Biochemist: This site on the MmcQ/YjbR family DNA-binding protein from Clostridia mixes greasy side chains with acidic ones. How does a binder cover the first without stranding the second away from water?

The target is: MNRQNVIEYIKGEFGVSEEHLWMSYPDYIVFRNGRNKKWFAVVMDVEKQKLGLNGTDRVDVINLKCDPMFIGSLRLNNGYLPAYHMSKDKWISVLLDGTVPENEIKDLIHFSYELIDKKR

The starting minibinder is: MSKSKKNLIKILRRLLKADSSSHRQNIMIFMSLKRILKKLEDSEDNKSIKKELKKILKDFNFNAKKAVISKAAFKELKKAAKKILKKLE

Backbone model:
Amino acid sequence: MNRQNVIEYIKGEFGVSEEHLWMSYPDYIVFRNGRNKKWFAVVMDVEKQKLGLNGTDRVDVINLKCDPMFIGSLRLNNGYLPAYHMSKDKWISVLLDGTVPENEIKDLIHFSYELIDKKR
Amino acid sequence: MSKSKKNLIKILRRLLKADSSSHRQNIMIFMSLKRILKKLEDSEDNKSIKKELKKILKDFNFNAKKAVISKAAFKELKKAAKKILKKLE
């Protein structure tokens, strides 16, 4: 599942629009729950070095809110990283380069949405 | 039967078929179990089920840092899952 597929999936599945909140990073996209305005997904392109990966090229990632119980174990698996740019104890970074199966990414997006989709 | 209990049966059956070495897939199963536990109402009918689910999640969390759960520990998680299924079926 690549960057464009993820963006289209989130828009269609949750009926939300992408938001660009950083002038210095025009390609960074935030998705909010429309009810409570909380972030549940952040899509970014990041230099591999900043993610602790080998190489000089950039890679697309999605940050998703994740239950702290599972963050440590997920990060031991290929395609999962400590959250870039966000709290590492509540978020996780997922590579959008095909390393992580599409259905797994879709499940994680739903888990993130449900974690923040609580009464106001 | 409630939607949450129907989903619980499906996920417990996935756990019974799971291989202890399929770590990423197993994490997804336990994330689903924790989500269902949060949705189950605090009722006398659910009290025993919620207690057993909390134990399963606690035991999984104890092993989570190792990335690998032993076959013996995974077998005990499956025994607990079967116990819950009998209460639901």

Structural biologist: It lays helix 2 across target F70, L74, L108 and F111, with basic residues meeting target D67, E104 and E114. Helix 3 adds contacts around target M69. Every structure here, and every gain, loss or tie, is a computational estimate rather than a measurement. Each variant is compared with the template, the best design so far.

Biochemist: Take binder mutations K38E, L57N and F60M. K38 forms a salt bridge with target D67, while L57 and F60 rest on target M69 and F70.

Structural biologist: Together they are predicted to be roughly neutral, so the template stays. E38 puts like charge near D67, and N57 and M60 lose steady contact. Binder A64 now meets F70, perhaps compensating.

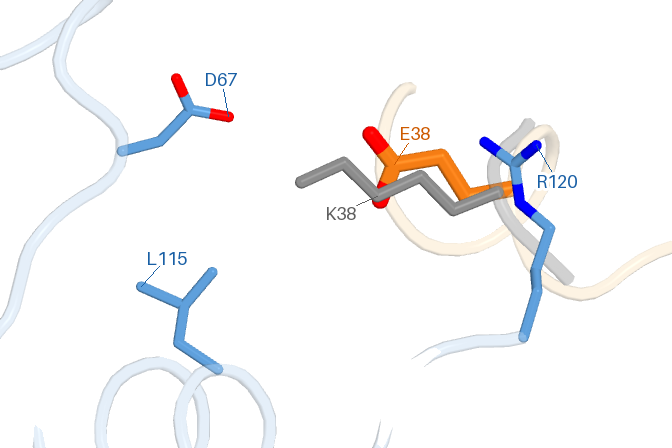
K38E near target D67, L115 and R120, with the old side chain gray, the new one orange and target residues blue. Throughout, dashed lines are the polar contacts of just the one model drawn; the text follows the consensus of the predictions, so the two can differ.

Biochemist: And R24K? Binder R24 lies against target N77, Y80 and P101 and pairs with E104.

Structural biologist: Predicted affinity is lower. Lysine keeps the salt bridge but loses P101, and the binder shifts, shedding contacts with target S73, L108 and D67. Arginine's broader tip may help seat this template.

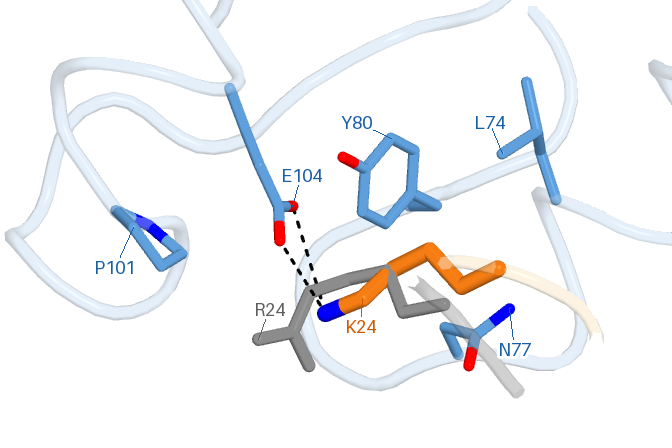
R24K with target L74, N77, Y80, P101 and E104.

Biochemist: What about R24K with L57V and N61S? Binder L57 and N61 both touch target M69.

Structural biologist: That combination is expected to hurt. K24 again misses P101, and binder M31 loses target L108. S61 still reaches M69, but V57 has no steady partner. R24K alone could account for the decline.

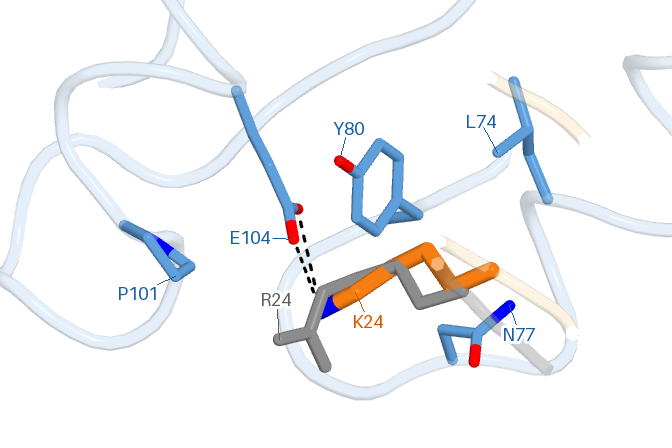
R24K in the combined variant, with target L74, N77, Y80, P101 and E104.

Biochemist: How does I27T fare? Binder I27 sits against target F70, S73 and L74.

Structural biologist: It is predicted to improve binding and becomes the template. T27 keeps F70 and L74. Binder H23 now touches target S73 and L76 and hydrogen-bonds to the S73 backbone, although L57 leaves M69. The smaller side chain may let the helix settle closer.

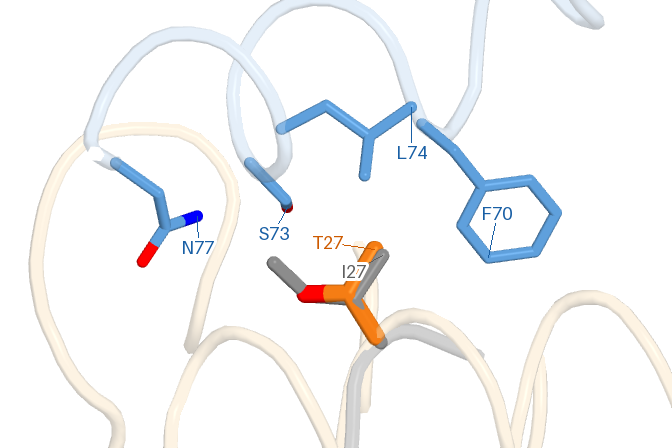
I27T with target F70, S73, L74 and N77.

Biochemist: Then K65Q, where the binder's lysine only grazes target G72 and S73?

Structural biologist: The prediction is that it impairs binding. Glutamine grazes the same residues, so contacts don't explain it. Losing positive charge near an acidic site is one possibility.

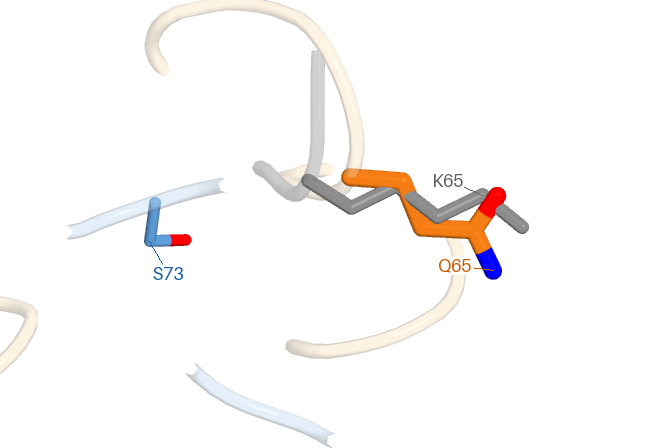
K65Q with target S73.

Biochemist: Consider M31I, A64G and K66S. Binder M31 nestles among target F70, L74, L108 and F111. A64 brushes target S73 and L76, and K66 brushes L76.

Structural biologist: Predicted affinity is far lower, and no reliable binding arrangement emerges. Branched isoleucine may fit the hydrophobic patch poorly, and glycine may loosen helix 3, but their effects can't be separated.

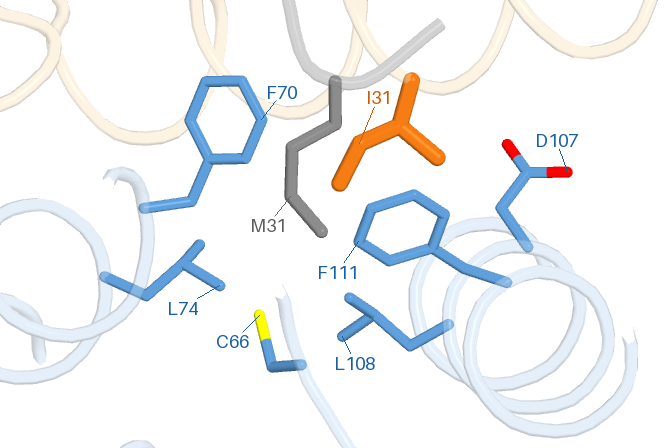
M31I with target C66, F70, L74, D107, L108 and F111.

Biochemist: What of M28F, F30M and K65E? Binder M28 contacts target E104, D107 and L108, F30 contacts F70, and K65 skims G72 and S73.

Structural biologist: Little net change is predicted, and the template stands. F28 adds target L74, M30 retains F70, and E65 has no lasting contact. Binder R24 loses Y80 and P101, and F60 loses F70. Gains and losses may cancel.

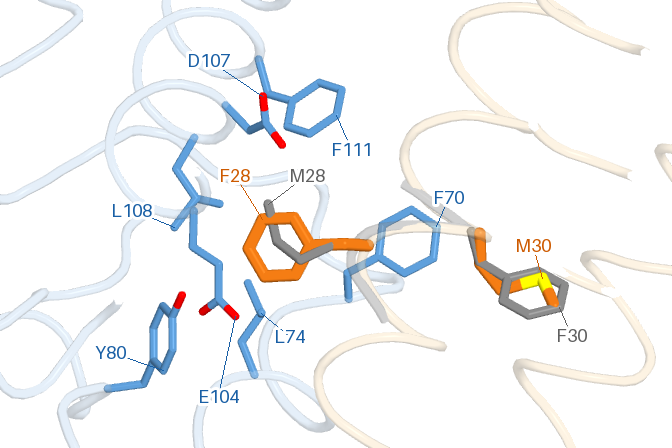
M28F and F30M with target F70, L74, Y80, E104, D107, L108 and F111.

Biochemist: And F30Y, K38V and A67G? Binder F30 leans on target F70. K38 now lies only lightly against target D67 and L115, as does A67 against L76.

Structural biologist: These are predicted to be strongly deleterious, leaving the binder's placement uncertain. Tyrosine's hydroxyl might be awkward beside F70, or valine might weaken helix 2, but no single mutation can be blamed.

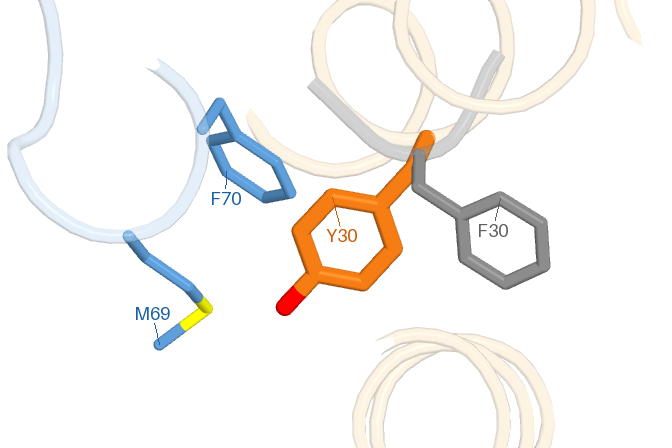
F30Y with target M69 and F70.

Biochemist: Binder K34 runs along target M69 and F70 and makes a salt bridge with D67. What does K34Y do?

Structural biologist: It is expected to hurt. Tyrosine touches the same residues but offers D67 only a neutral hydrogen bond, probably a poor trade for an ion pair. Binder H23, R24 and T27 also lose contacts.

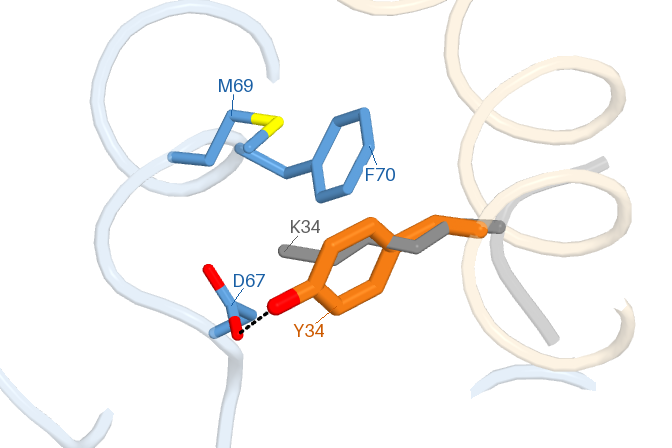
K34Y with target D67, M69 and F70.

Biochemist: And K34Q, replacing that same lysine beside D67, M69 and F70?

Structural biologist: Again, predicted affinity is lower. Glutamine hydrogen-bonds to D67 and keeps F70, but drops M69. Lysine seems useful for both its charge and its long hydrocarbon stem.

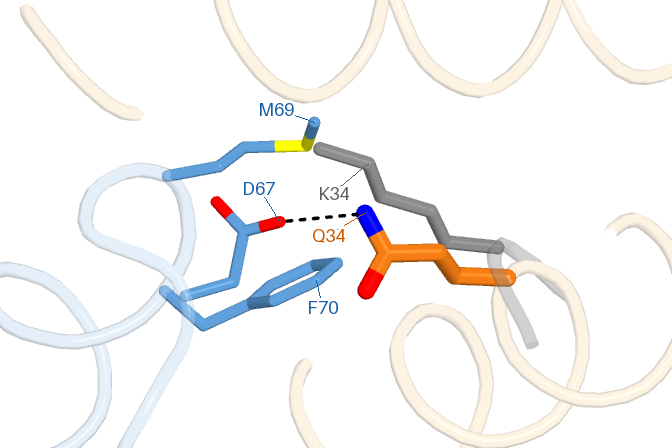
K34Q with target D67, M69 and F70.

Biochemist: What happens with F30V, given that binder F30 touches just target F70?

Structural biologist: It is predicted to impair binding severely. Valine still touches F70, but binder M31 loses its packing with L108, K34 with D67, and F60 with F70. A larger side chain here probably braces its neighbors, which fits methionine being tolerated in combination.

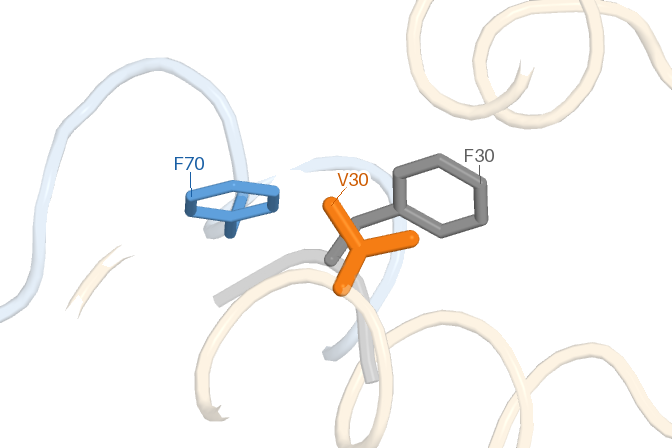
F30V with target F70.

Biochemist: How about M28F alone? The methionine meets target E104, D107 and L108.

Structural biologist: This is expected to help, and it joins the template. The ring keeps those partners and reaches L74, probably filling the hydrophobic patch better. Binder R24 trades Y80 and P101 for a hydrogen bond to the target N78 backbone. F60 gains S73, while R35 packs less against E114. The companion mutations may have masked this benefit earlier.

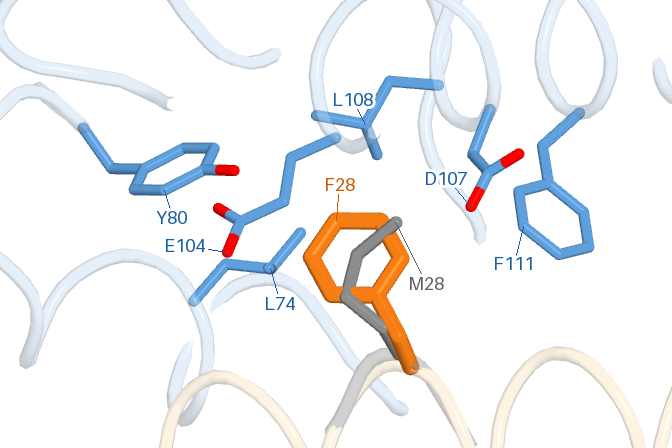
M28F with target L74, Y80, E104, D107, L108 and F111.

Biochemist: Take R24K, M31Y and R35M. Binder R24 engages target N77, N78 and E104. M31 contacts F70, L108 and F111, and R35 touches F111 and pairs with E114.

Structural biologist: The set is predicted to be beneficial, and all three carry forward. Y31 adds target C66 and D67, hydrogen-bonding to the D67 backbone. M35 covers F111, E114 and L115, while binder K39 takes over the E114 salt bridge. K24 keeps N77 and E104 but loses N78. Broader packing plausibly drives the gain, though no mutation is isolated, and K24 may simply be tolerated here.

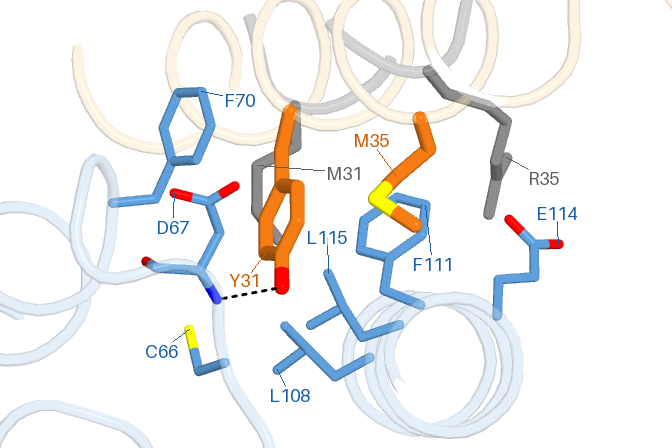
M31Y and R35M with target C66, D67, F70, L108, F111, E114 and L115.

Biochemist: What about K34R, L40Q and F60M? Binder K34 contacts target D67, M69 and F70, L40 has no stable partner, and F60 touches F70.

Structural biologist: Predicted affinity falls. R34 preserves lysine's contacts, salt bridge included, and binder K38 also pairs with D67. Q40 remains unengaged, while M60 loses F70 and T27 loses F70 and S73. Thinner coverage of F70 may be responsible, so arginine itself isn't ruled out.

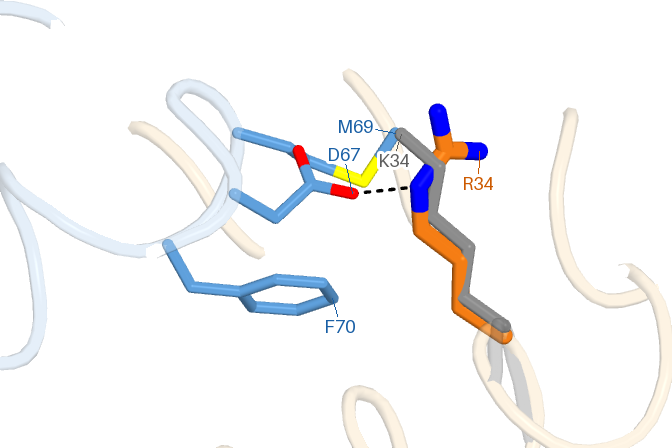
K34R with target D67, M69 and F70.

Biochemist: And T27D, L40V and L57A? Binder T27 touches target F70, S73 and L74, L40 is unengaged, and L57 is back on M69.

Structural biologist: These are expected to hurt badly. D27 keeps S73 and hydrogen-bonds to target N77, but abandons F70 and L74. Neither V40 nor A57 holds a contact. The binder shifts, costing F30 and K34 packing. A carboxylate beside hydrophobic residues is the likeliest culprit, though it isn't tested alone.

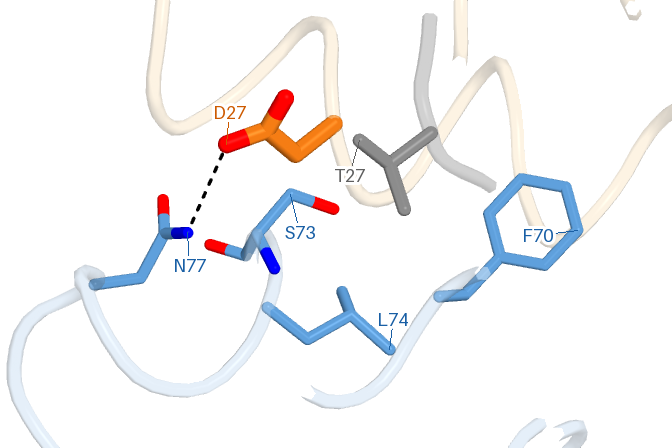
T27D with target F70, S73, L74 and N77.

Biochemist: Does E41L matter? That binder loop residue makes no consistent target contact.

Structural biologist: It is predicted to be about neutral and isn't kept. Leucine finds no partner either. Binder K65 gains target M69, while K39 loses E114 and F60 loses F70, changes that may offset each other.

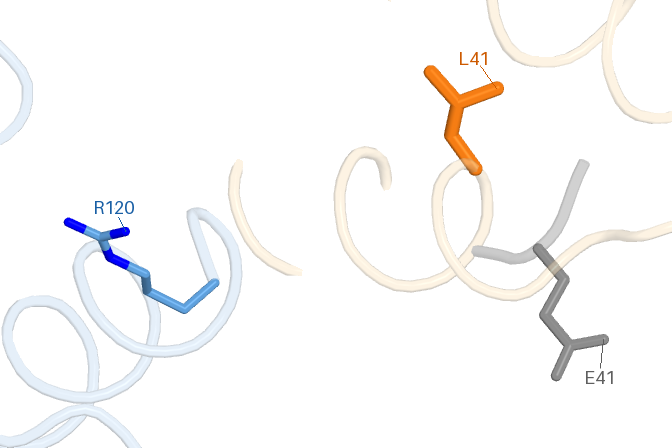
E41L with target R120.

Biochemist: What about F28I? The binder's ring contacts target L74, E104, D107 and L108.

Structural biologist: The mutation is predicted to be deleterious. Isoleucine only brushes L74, D107, L108 and F111. It apparently lacks the reach of phenylalanine, so hydrophobicity alone seems insufficient.

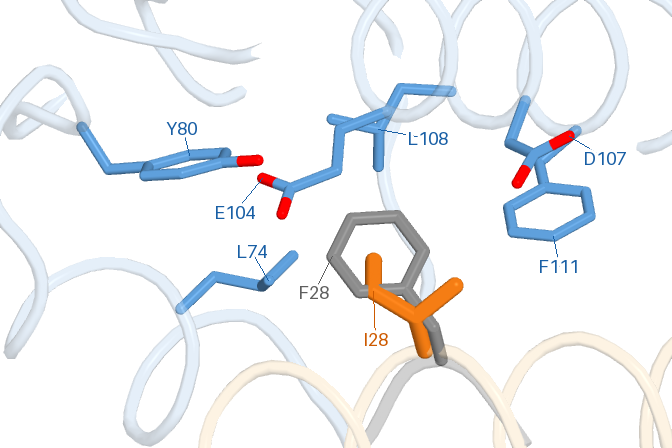
F28I with target L74, Y80, E104, D107, L108 and F111.

Biochemist: And N61L, where the binder's asparagine rests against target M69?

Structural biologist: Predicted affinity is lower, so the template stays. Leucine also touches M69, and the contacts offer no explanation.

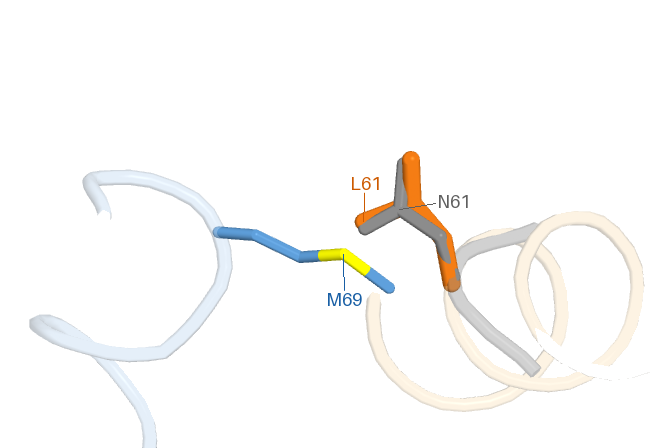
N61L with target M69.

Biochemist: Which design comes out best overall?

Structural biologist: The one carrying R24K, I27T, M28F, M31Y and R35M. It is predicted to bind far better than the start, with a confidently modelled interface.

Its sequence is: MSKSKKNLIKILRRLLKADSSSHKQNTFIFYSLKMILKKLEDSEDNKSIKKELKKILKDFNFNAKKAVISKAAFKELKKAAKKILKKLE

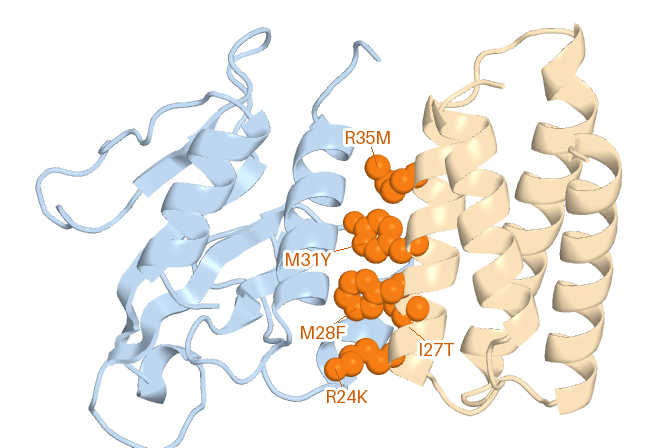
The final complex, with the target pale blue, the binder pale orange and the side chains that differ from the start as orange spheres.

Biochemist: So what does this target want from a binder?

Structural biologist: The predictions favor a helix 2 with large side chains over the hydrophobic patch. That means phenylalanine at binder 28 against target L74 and L108, and phenylalanine at 30 against F70. As a set, they favor tyrosine at 31 reaching the D67 backbone and methionine at 35 over F111 and L115. Position 27 suits a small, uncharged threonine.

Around that core, they favor positive charges at binder 24, 34 and 39, facing target E104, D67 and E114. On helix 3, they favor keeping N61 and K65, with L57 and F60 supporting the contact at M69 and F70. They disfavor shorter, branched residues at 28 or 30, neutral replacements at 34, and probably an acid at 27.